# Design review: a minibinder against Protease I

The binder covered a mixed surface on Protease I. Strands supplied nonpolar methionine, isoleucine and proline side chains alongside glutamate, glutamine and threonine, while nearby loops and a helical stretch added a glycine, a cysteine and further polar groups.

Target sequence: MANELSGKRVAILAASGVEQVELEQPRKAADDAGASTTLISVDTGEIQAMNGDINPGDTFSVDRAIADVSADDFDALILPGGTCNPDTLRQNGDVIAFVQAIAGAGKPIAAICHAPWTLVEADLVRGKRLTSFPSLRTDIRNAGGDVVDEQVVVDQGLITSRNPDDLDAFCATIVKEFA

Starting binder, 73 residues: SSRFAFLEFVLPYFRDSVAAAIAEVDPERNPAEVLRAARDRVQGLYRPYFDQALKLYTDDEIREALRRFVEAQ

Modelled complex:
């Protein structure tokens, strides 16, 4: 059993519309490395995950509502993708404040697929090199990011990947960088 | 609960389209038709969410979810 993240408190922030494997695999990787993971959403209850963006998958129980957490409670943040998920997250002021506080404290953030829409809203891509799902590239560039097409990019505490095909590299990098 | 989680995600996410559909179609009499009307109001990219809801839920289930949606407004 790996212990790279023993003692680390890892926030996973997602709303309904999250891509299921982009929630499950990073959570499992962090948990297997000894982290304490917390699923945070806009409200309590359950969130509906999706497969291929449009097919309903499993539901996941929310551990904490965003209004009830502080950035001080966590050491790192994971932002899974899906389209409706980050679109919902970016519209929530408590979400944006939380993500900004994590970044402002110098804590690492991992974001995959469409998750960088939330980072664009929080103004956290300016001056950073990152990747994303292809449809976000112009958004990221217009927000001041140096967007590239790579399996995983690490820059200034930000870990990014493009889609589920990148998950093995994304998860390995999370375990390395969150340690 | 888990059974309704997908529909309870879809209805408020497309709040304006669903509300417009309810103004034109009685959700108590024709709940599935409310979803079809909302589907017709969204961009084509989003229409599969309503198609999946129509596939997964009975009229009684849709009616109940629409009641909750209306009460939450």
């Amino acid at each position: 059993m790996a212990n790279e993240l023993s003692g680390k408190r890892v926030a996973i922030l997602a709303a309904s519309g999250v891509e299921q494997v982009e929630l499950e695999q990073p959570r499992k990787a962090a948990d297997d490395a000894g982290a304490s993971t917390t699923l945070i959403s806009v409200d309590t209850g359950e969130i509906q995950a999706m497969n291929g963006d449009i097919n309903p998958g499993d539901t996941f129980s929310v551990d904490r509502a965003i209004a009830d957490v502080s950035a001080d409670d966590f050491d790192a943040l994971i932002l899974p993708g899906g389209t409706c998920n980050p679109d919902t997250l970016r519209q929530n002021g408590d979400v944006i404040a939380f993500v900004q506080a994590i970044a402002g404290a110098g804590k690492p953030i991992a974001a995959i697929c469409h998750a960088p829409w939330t980072l664009v809203e929080a103004d956290l891509v300016r001056g950073k090199r990152l990747t994303s799902f292809p449809s976000l590239r112009t958004d990221i560039r217009n927000a001041g990011g140096d967007v590239v097409d790579e399996q995983v990019v690490v820059d200034q505490g930000l870990i990014t990947s493009r889609n589920p095909d990148d998950l093995d590299a994304f998860c390995a990098t999370i375990v390395k960088e969150f340690a | 609960s888990s059974r309704f989680a997908f529909l309870e995600f879809v209805l408020p996410y497309f709040r304006d389209s669903v509300a417009a559909a309810i103004a034109e179609v009685d959700p108590e009499r024709n709940p599935a038709e409310v979803l079809r009307a909302a589907r017709d109001r969204v961009q084509g990219l989003y229409r599969p969410y309503f198609d999946q809801a129509l596939k997964l839920y009975t009229d009684d289930e849709i009616r109940e979810a629409l009641r909750r949606f209306v009460e939450a407004q």

The binder met this surface with helices 1 and 4. None of these designs was made or assayed, so all structures and binding effects are predictions. Each candidate added one mutation to the best design so far and was compared with it.

## Phe9→Leu

In binder helix 1, Phe9 lay against the target's Ser16, Gly17, Gln48 and Cys84. Leucine was predicted to destabilize the complex severely. The candidate could not be placed reliably on the target, so its contacts are unknown, but a smaller, branched side chain may have been a poor substitute for the flat ring.

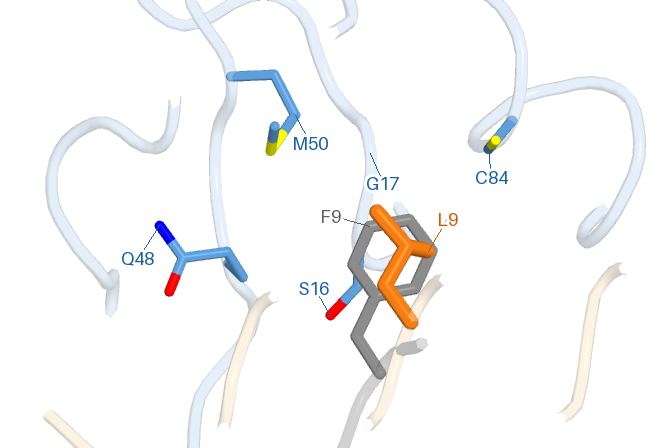
Phe9→Leu, with the old side chain in gray, the new one in orange, and target Ser16, Gly17, Gln48, Met50 and Cys84 in blue. Throughout, dashed lines are the polar contacts of just the one model drawn; some don't hold up in repeat predictions, and the text doesn't count them.

## Gln52→Thr

Gln52, in binder helix 4, hydrogen-bonded to target Asn55 and touched Pro56. Once threonine was introduced, the modelled binding became tighter, and the mutation was carried forward. Thr52 gave up the hydrogen bond but stayed against Pro56, and binder Phe9 reached target Met50. A shorter, less flexible side chain may have settled more easily beside the proline.

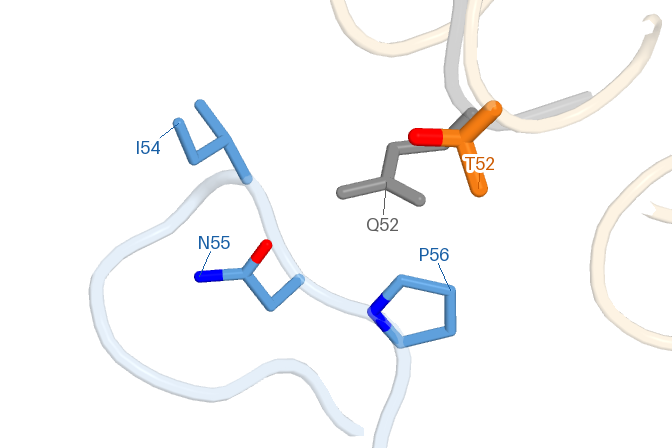
Gln52→Thr beside target Ile54, Asn55 and Pro56.

## Tyr13→Gln

Tyr13, in binder helix 1, rested on target Cys84 and hydrogen-bonded to Asp87. Incorporating glutamine reduced predicted affinity. Gln13 still touched Cys84 but bonded to target Thr88 instead. Binder Leu45 and Tyr46 gained contacts with the target's helical stretch, while binder Phe9 lost Met50. Those gains apparently did not make up for the ring and its bond to Asp87.

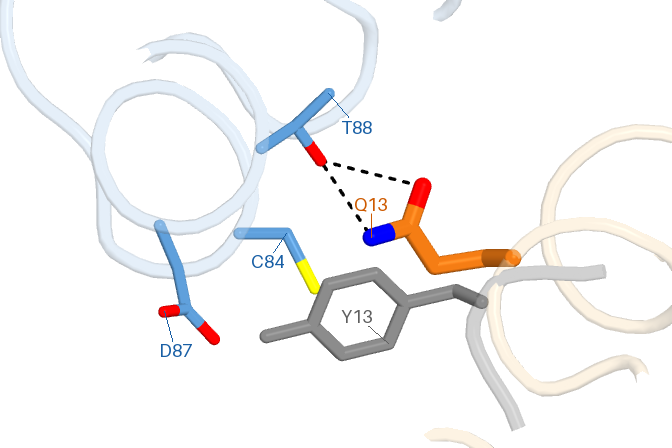
Tyr13→Gln with target Cys84, Asp87 and Thr88.

## Ala5→Tyr

Ala5, in binder helix 1, only grazed target Gln48 and Thr59. Tyrosine here worsened computed binding sharply. It lay against target Glu46 and Thr59, and binder Phe9 lost touch with Met50. The ring was probably too bulky for a position facing the target's strands.

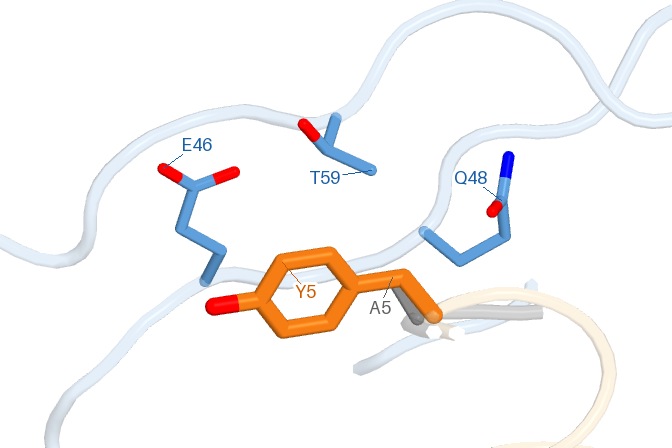
Ala5→Tyr near target Glu46, Gln48 and Thr59.

## Tyr13→Lys

This mutation replaced the binder tyrosine that linked target Cys84 and Asp87. The predicted outcome was a less stable complex. Lys13 kept the Cys84 contact, formed a salt bridge with Asp87 and hydrogen-bonded to target Thr88. Binder Leu45 and Tyr46 gained contacts, and Phe9 again lost target Met50. The charge pair may not have repaid the cost of ordering a flexible chain and stripping water from it.

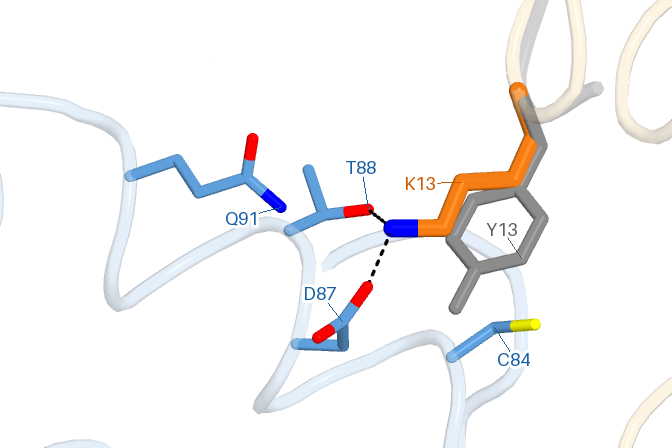
Tyr13→Lys among target Cys84, Asp87, Thr88 and Gln91.

## Tyr13→His

Histidine put a smaller ring where binder Tyr13 met target Cys84 and Asp87. With it, the design became a weaker binder in the prediction. His13 touched Cys84 and bonded to target Thr88 rather than Asp87; binder Tyr46 gained Cys84, and Phe9 lost Met50. Aromatic character alone seemed insufficient without tyrosine's reach and hydroxyl.

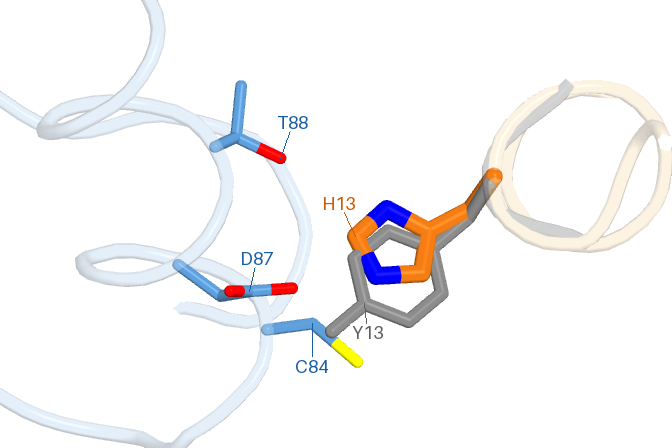
Tyr13→His beside target Cys84, Asp87 and Thr88.

## Tyr49→Leu

Tyr49, in binder helix 4, hydrogen-bonded to the backbone of target Asp53 and contacted Ile54 and Cys84. Incorporating leucine left predicted affinity about the same, and tyrosine was retained. Leu49 kept only the Ile54 contact, which suggests that nonpolar contact there mattered more than the hydrogen bond.

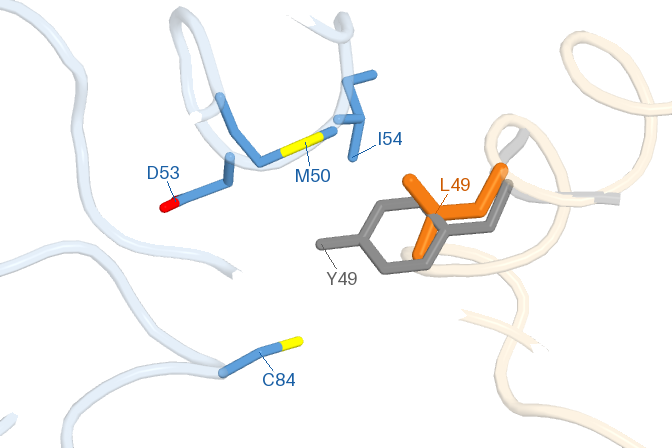
Tyr49→Leu with target Met50, Asp53, Ile54 and Cys84.

## Ala5→Val

Valine added two methyl groups to binder Ala5, which scarcely reached target Gln48 and Thr59. This improved modelled binding and was carried forward. Val5 nestled against target Glu46, Ile47, Gln48 and Thr59, although binder Phe9 lost Met50. Its compact branch probably filled space that alanine left empty and that could not comfortably hold tyrosine.

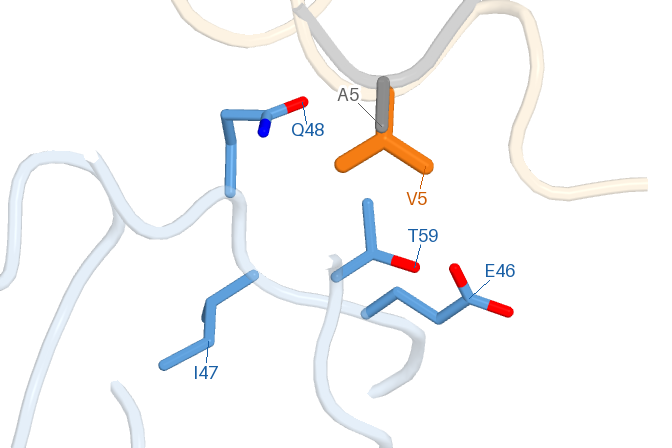
Ala5→Val facing target Glu46, Ile47, Gln48 and Thr59.

## Ser2→Lys

Ser2, at the start of binder helix 1, hydrogen-bonded to target Glu46. Lysine left the predicted stability of the complex essentially unchanged and was not adopted. Lys2 lay against Glu46 with neither a hydrogen bond nor a salt bridge. General attraction between the opposite charges may have offset the lost bond.

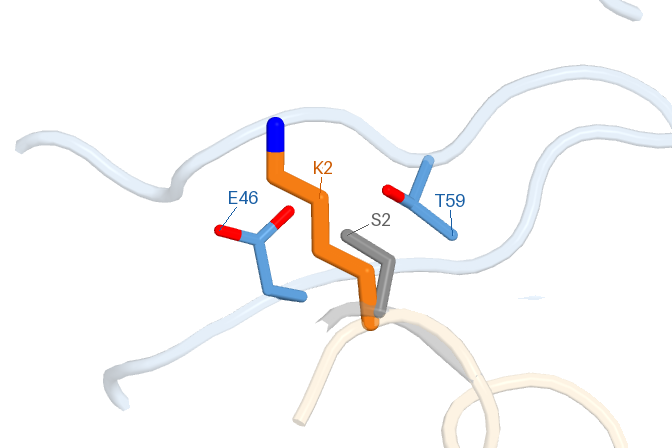
Ser2→Lys near target Glu46 and Thr59.

## Leu45→Ile

Leu45, in binder helix 4, made only glancing contact with target Ile54. Once isoleucine was introduced, computed binding was neither appreciably tighter nor weaker, so leucine stayed. Ile45 was just as marginal a neighbour of Ile54, and moving the branch point apparently offered the target nothing new.

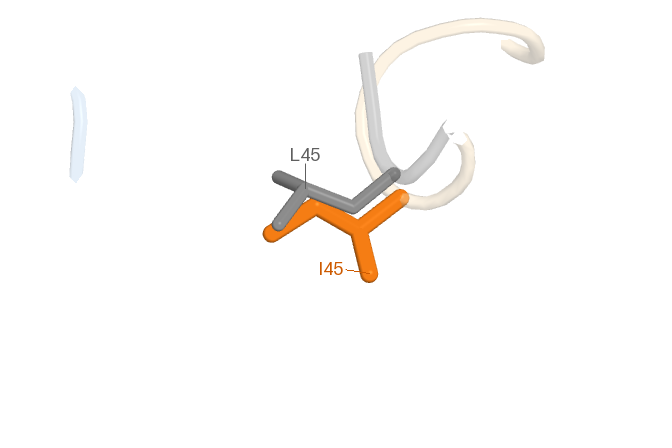
Leu45→Ile, with no target residue near enough to be drawn.

## Ser2→Met

Methionine removed the hydroxyl from binder Ser2, the hydrogen-bond partner of target Glu46. Incorporating it lowered expected affinity. Met2 merely leaned on Glu46, and binder Val5 lost target Ile47. Unlike serine or lysine, methionine offered the carboxylate neither a hydroxyl nor a positive charge, which may explain the difference.

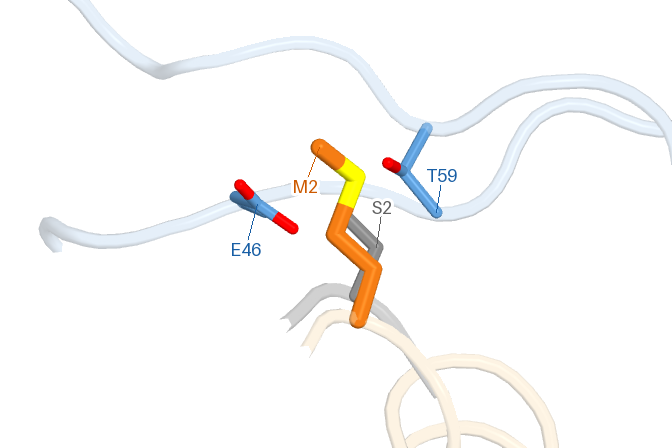
Ser2→Met beside target Glu46 and Thr59.

## Val5→Asn

Binder Val5 sat against target Glu46, Ile47, Gln48 and Thr59. Asparagine, similar in size but polar, made predicted binding much worse. Asn5 hydrogen-bonded to Glu46 and touched Thr59 but lost Ile47 and Gln48. Elsewhere in the binder, Ser2 lost its bond to Glu46, while Phe9 and Tyr49 gained contact with target Met50 and Asp53, respectively. A polar bond seemed a poor exchange for a snug nonpolar fit.

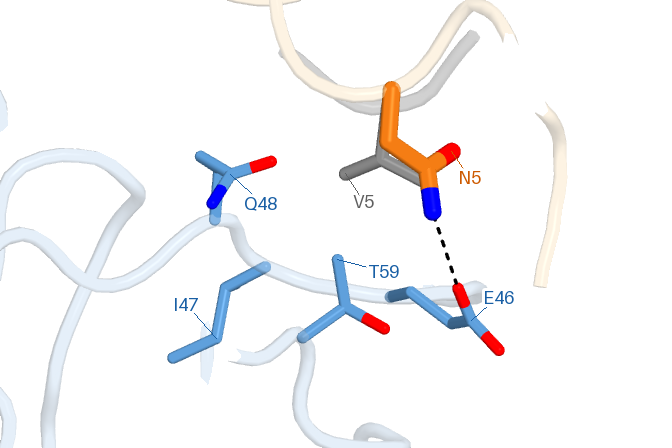
Val5→Asn with target Glu46, Ile47, Gln48 and Thr59.

## Val5→Ile

Isoleucine lengthened binder Val5 by one carbon where it met target Glu46, Ile47, Gln48 and Thr59. The outcome was a strongly destabilized complex in the model. Ile5 kept all those neighbours except Ile47, and binder Ser2 lost its bond to Glu46. These modest changes do not fully explain so large a drop, though the extra carbon may have nudged the helix out of position.

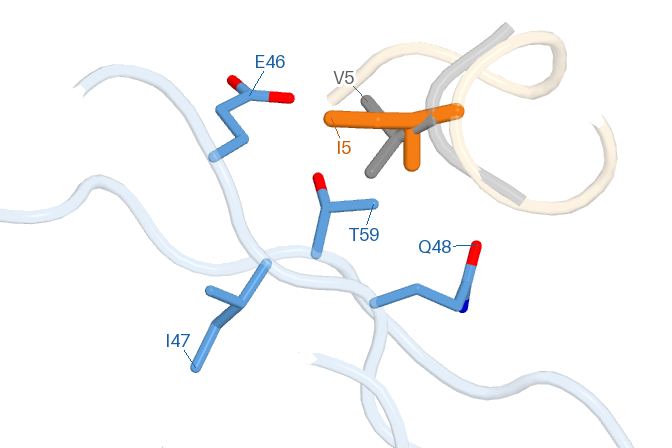
Val5→Ile facing target Glu46, Ile47, Gln48 and Thr59.

## Phe9→Leu alongside Val5 and Thr52

Binder Phe9 still covered target Ser16, Gly17, Gln48 and Cys84. Once leucine was introduced in this background, the design became a far weaker predicted binder. Leu9 reached only Ser16, while binder Tyr13 added contact with target Asp87. The broad phenyl ring was probably needed to span the loop, strand and helix together.

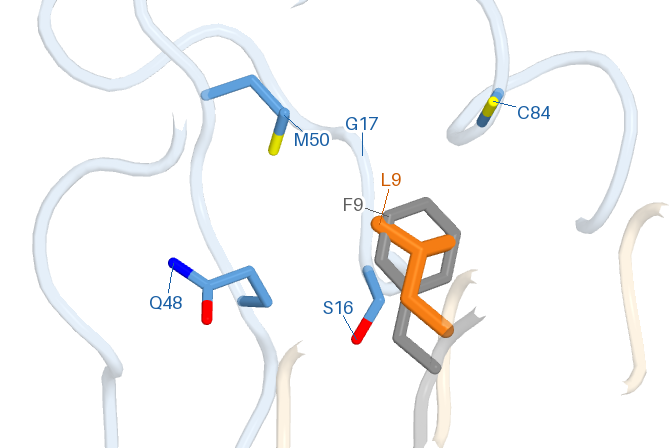
Phe9→Leu among target Ser16, Gly17, Gln48, Met50 and Cys84.

## Tyr13→Arg

Arginine replaced binder Tyr13, which still touched target Cys84 and bonded to Asp87. Incorporating it cut predicted affinity steeply. Arg13 kept Cys84 and formed a salt bridge with Asp87, while binder Val5 lost target Ile47. As with lysine, a flexible charged chain apparently could not stand in for the rigid phenol.

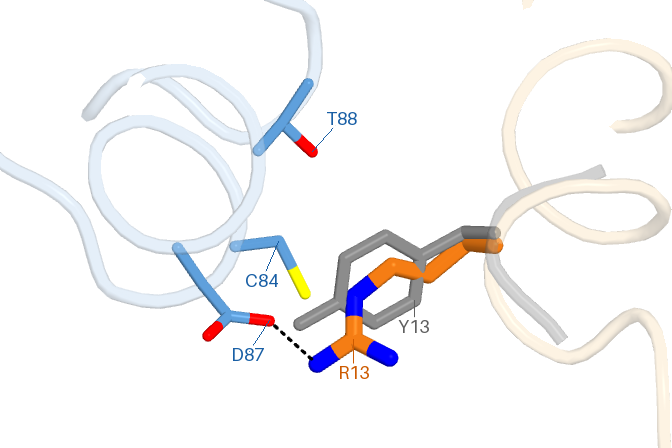
Tyr13→Arg near target Cys84, Asp87 and Thr88.

## Tyr49→Glu

Binder Tyr49 contacted target Ile54 and Cys84 and bonded to the Asp53 backbone. Glutamate in its place greatly worsened modelled binding. No dependable bound arrangement emerged, so contacts cannot explain the result. Since leucine was tolerated, the likely problem was a negative charge beside nonpolar Ile54 and acidic Asp53.

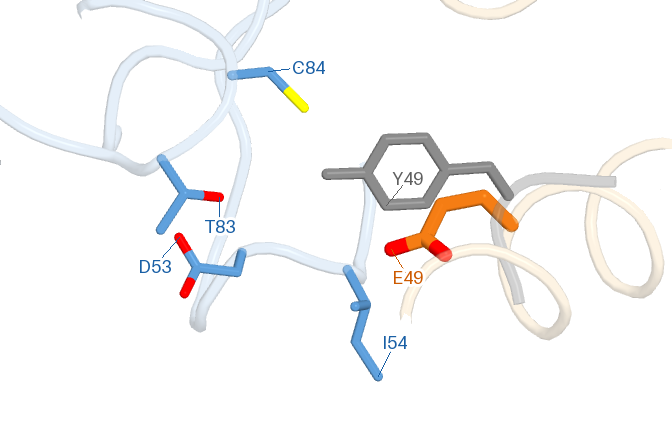
Tyr49→Glu laid onto the earlier design's pose, with target Asp53, Ile54, Thr83 and Cys84.

## Leu45→His

Histidine brought a polar ring to the spot where binder Leu45 just brushed target Ile54. It was predicted to stabilize the complex and was carried forward. His45 hydrogen-bonded to target Asp53 and rested against Ile54. Its binder neighbour Tyr46 also gained a hydrogen bond to target Thr83 and contact with Cys84. The ring probably suited a site that was part acidic and part nonpolar, as neither leucine nor isoleucine could.

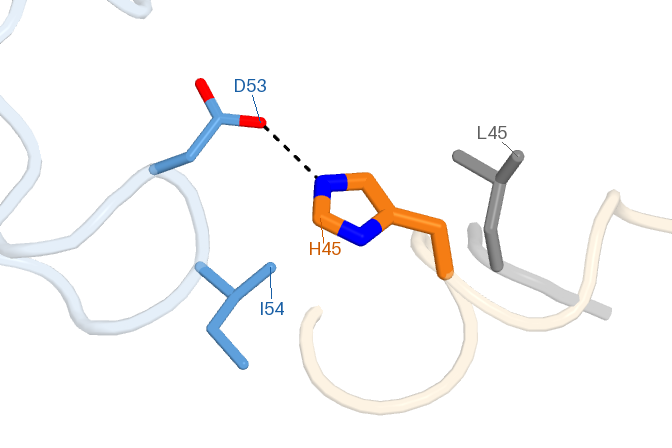
Leu45→His beside target Asp53 and Ile54.

## Phe6→Leu

Phe6, in binder helix 1, lay across target Gln48, Met50 and Pro56 and made a backbone hydrogen bond with Gln48. With leucine introduced, expected binding became much weaker. Leu6 still touched Gln48 and Pro56 but lost both Met50 and the hydrogen bond. The larger ring likely covered the methionine and helped seat the helix against the strand.

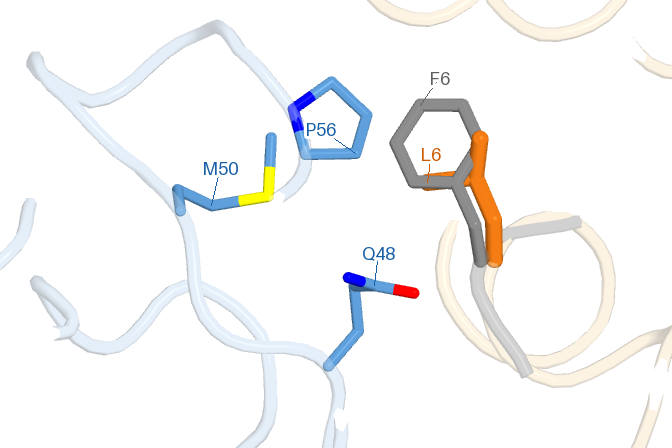
Phe6→Leu with target Gln48, Met50 and Pro56.

## Ala5→Val/Leu45→His/Gln52→Thr

The best design overall combined these mutations, each of which had improved the prediction when added. It was predicted to bind far better than the starting design, and its interface was modelled with confidence.

Final sequence: SSRFVFLEFVLPYFRDSVAAAIAEVDPERNPAEVLRAARDRVQGHYRPYFDTALKLYTDDEIREALRRFVEAQ

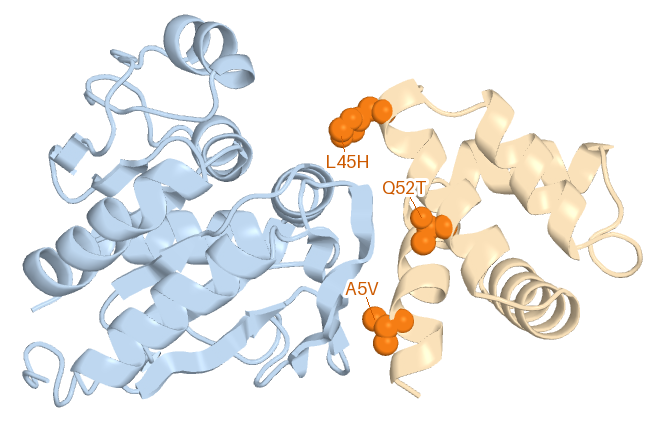
The whole final complex, with the target in pale blue, the binder in pale orange and the Ala5→Val/Leu45→His/Gln52→Thr side chains as orange spheres.

## What Protease I wants from a binder

The predictions favored an aromatic face on binder helix 1: Phe6 over target Gln48, Met50 and Pro56, Phe9 between target Ser16, Gly17, Gln48 and Cys84, and Tyr13 joining target Cys84 to Asp87. Leucine at either phenylalanine was very costly. Every replacement tried for Tyr13 lost ground, even those that formed a salt bridge.

Binder position 5 favored a small, branched, nonpolar side chain. Valine beat alanine, whereas isoleucine, tyrosine and asparagine fared very poorly. Position 2 favored a polar or positive partner for target Glu46, with serine and lysine about equal and methionine worse.

On binder helix 4, the predictions favored histidine at 45 beside target Asp53 and Ile54, and compact threonine at 52 against target Pro56. Binder Tyr46 and Pro48 also made contact but were never varied. Position 49 accepted either tyrosine or leucine against target Ile54, so the predictions favored keeping nonpolar surface there and avoiding a negative charge.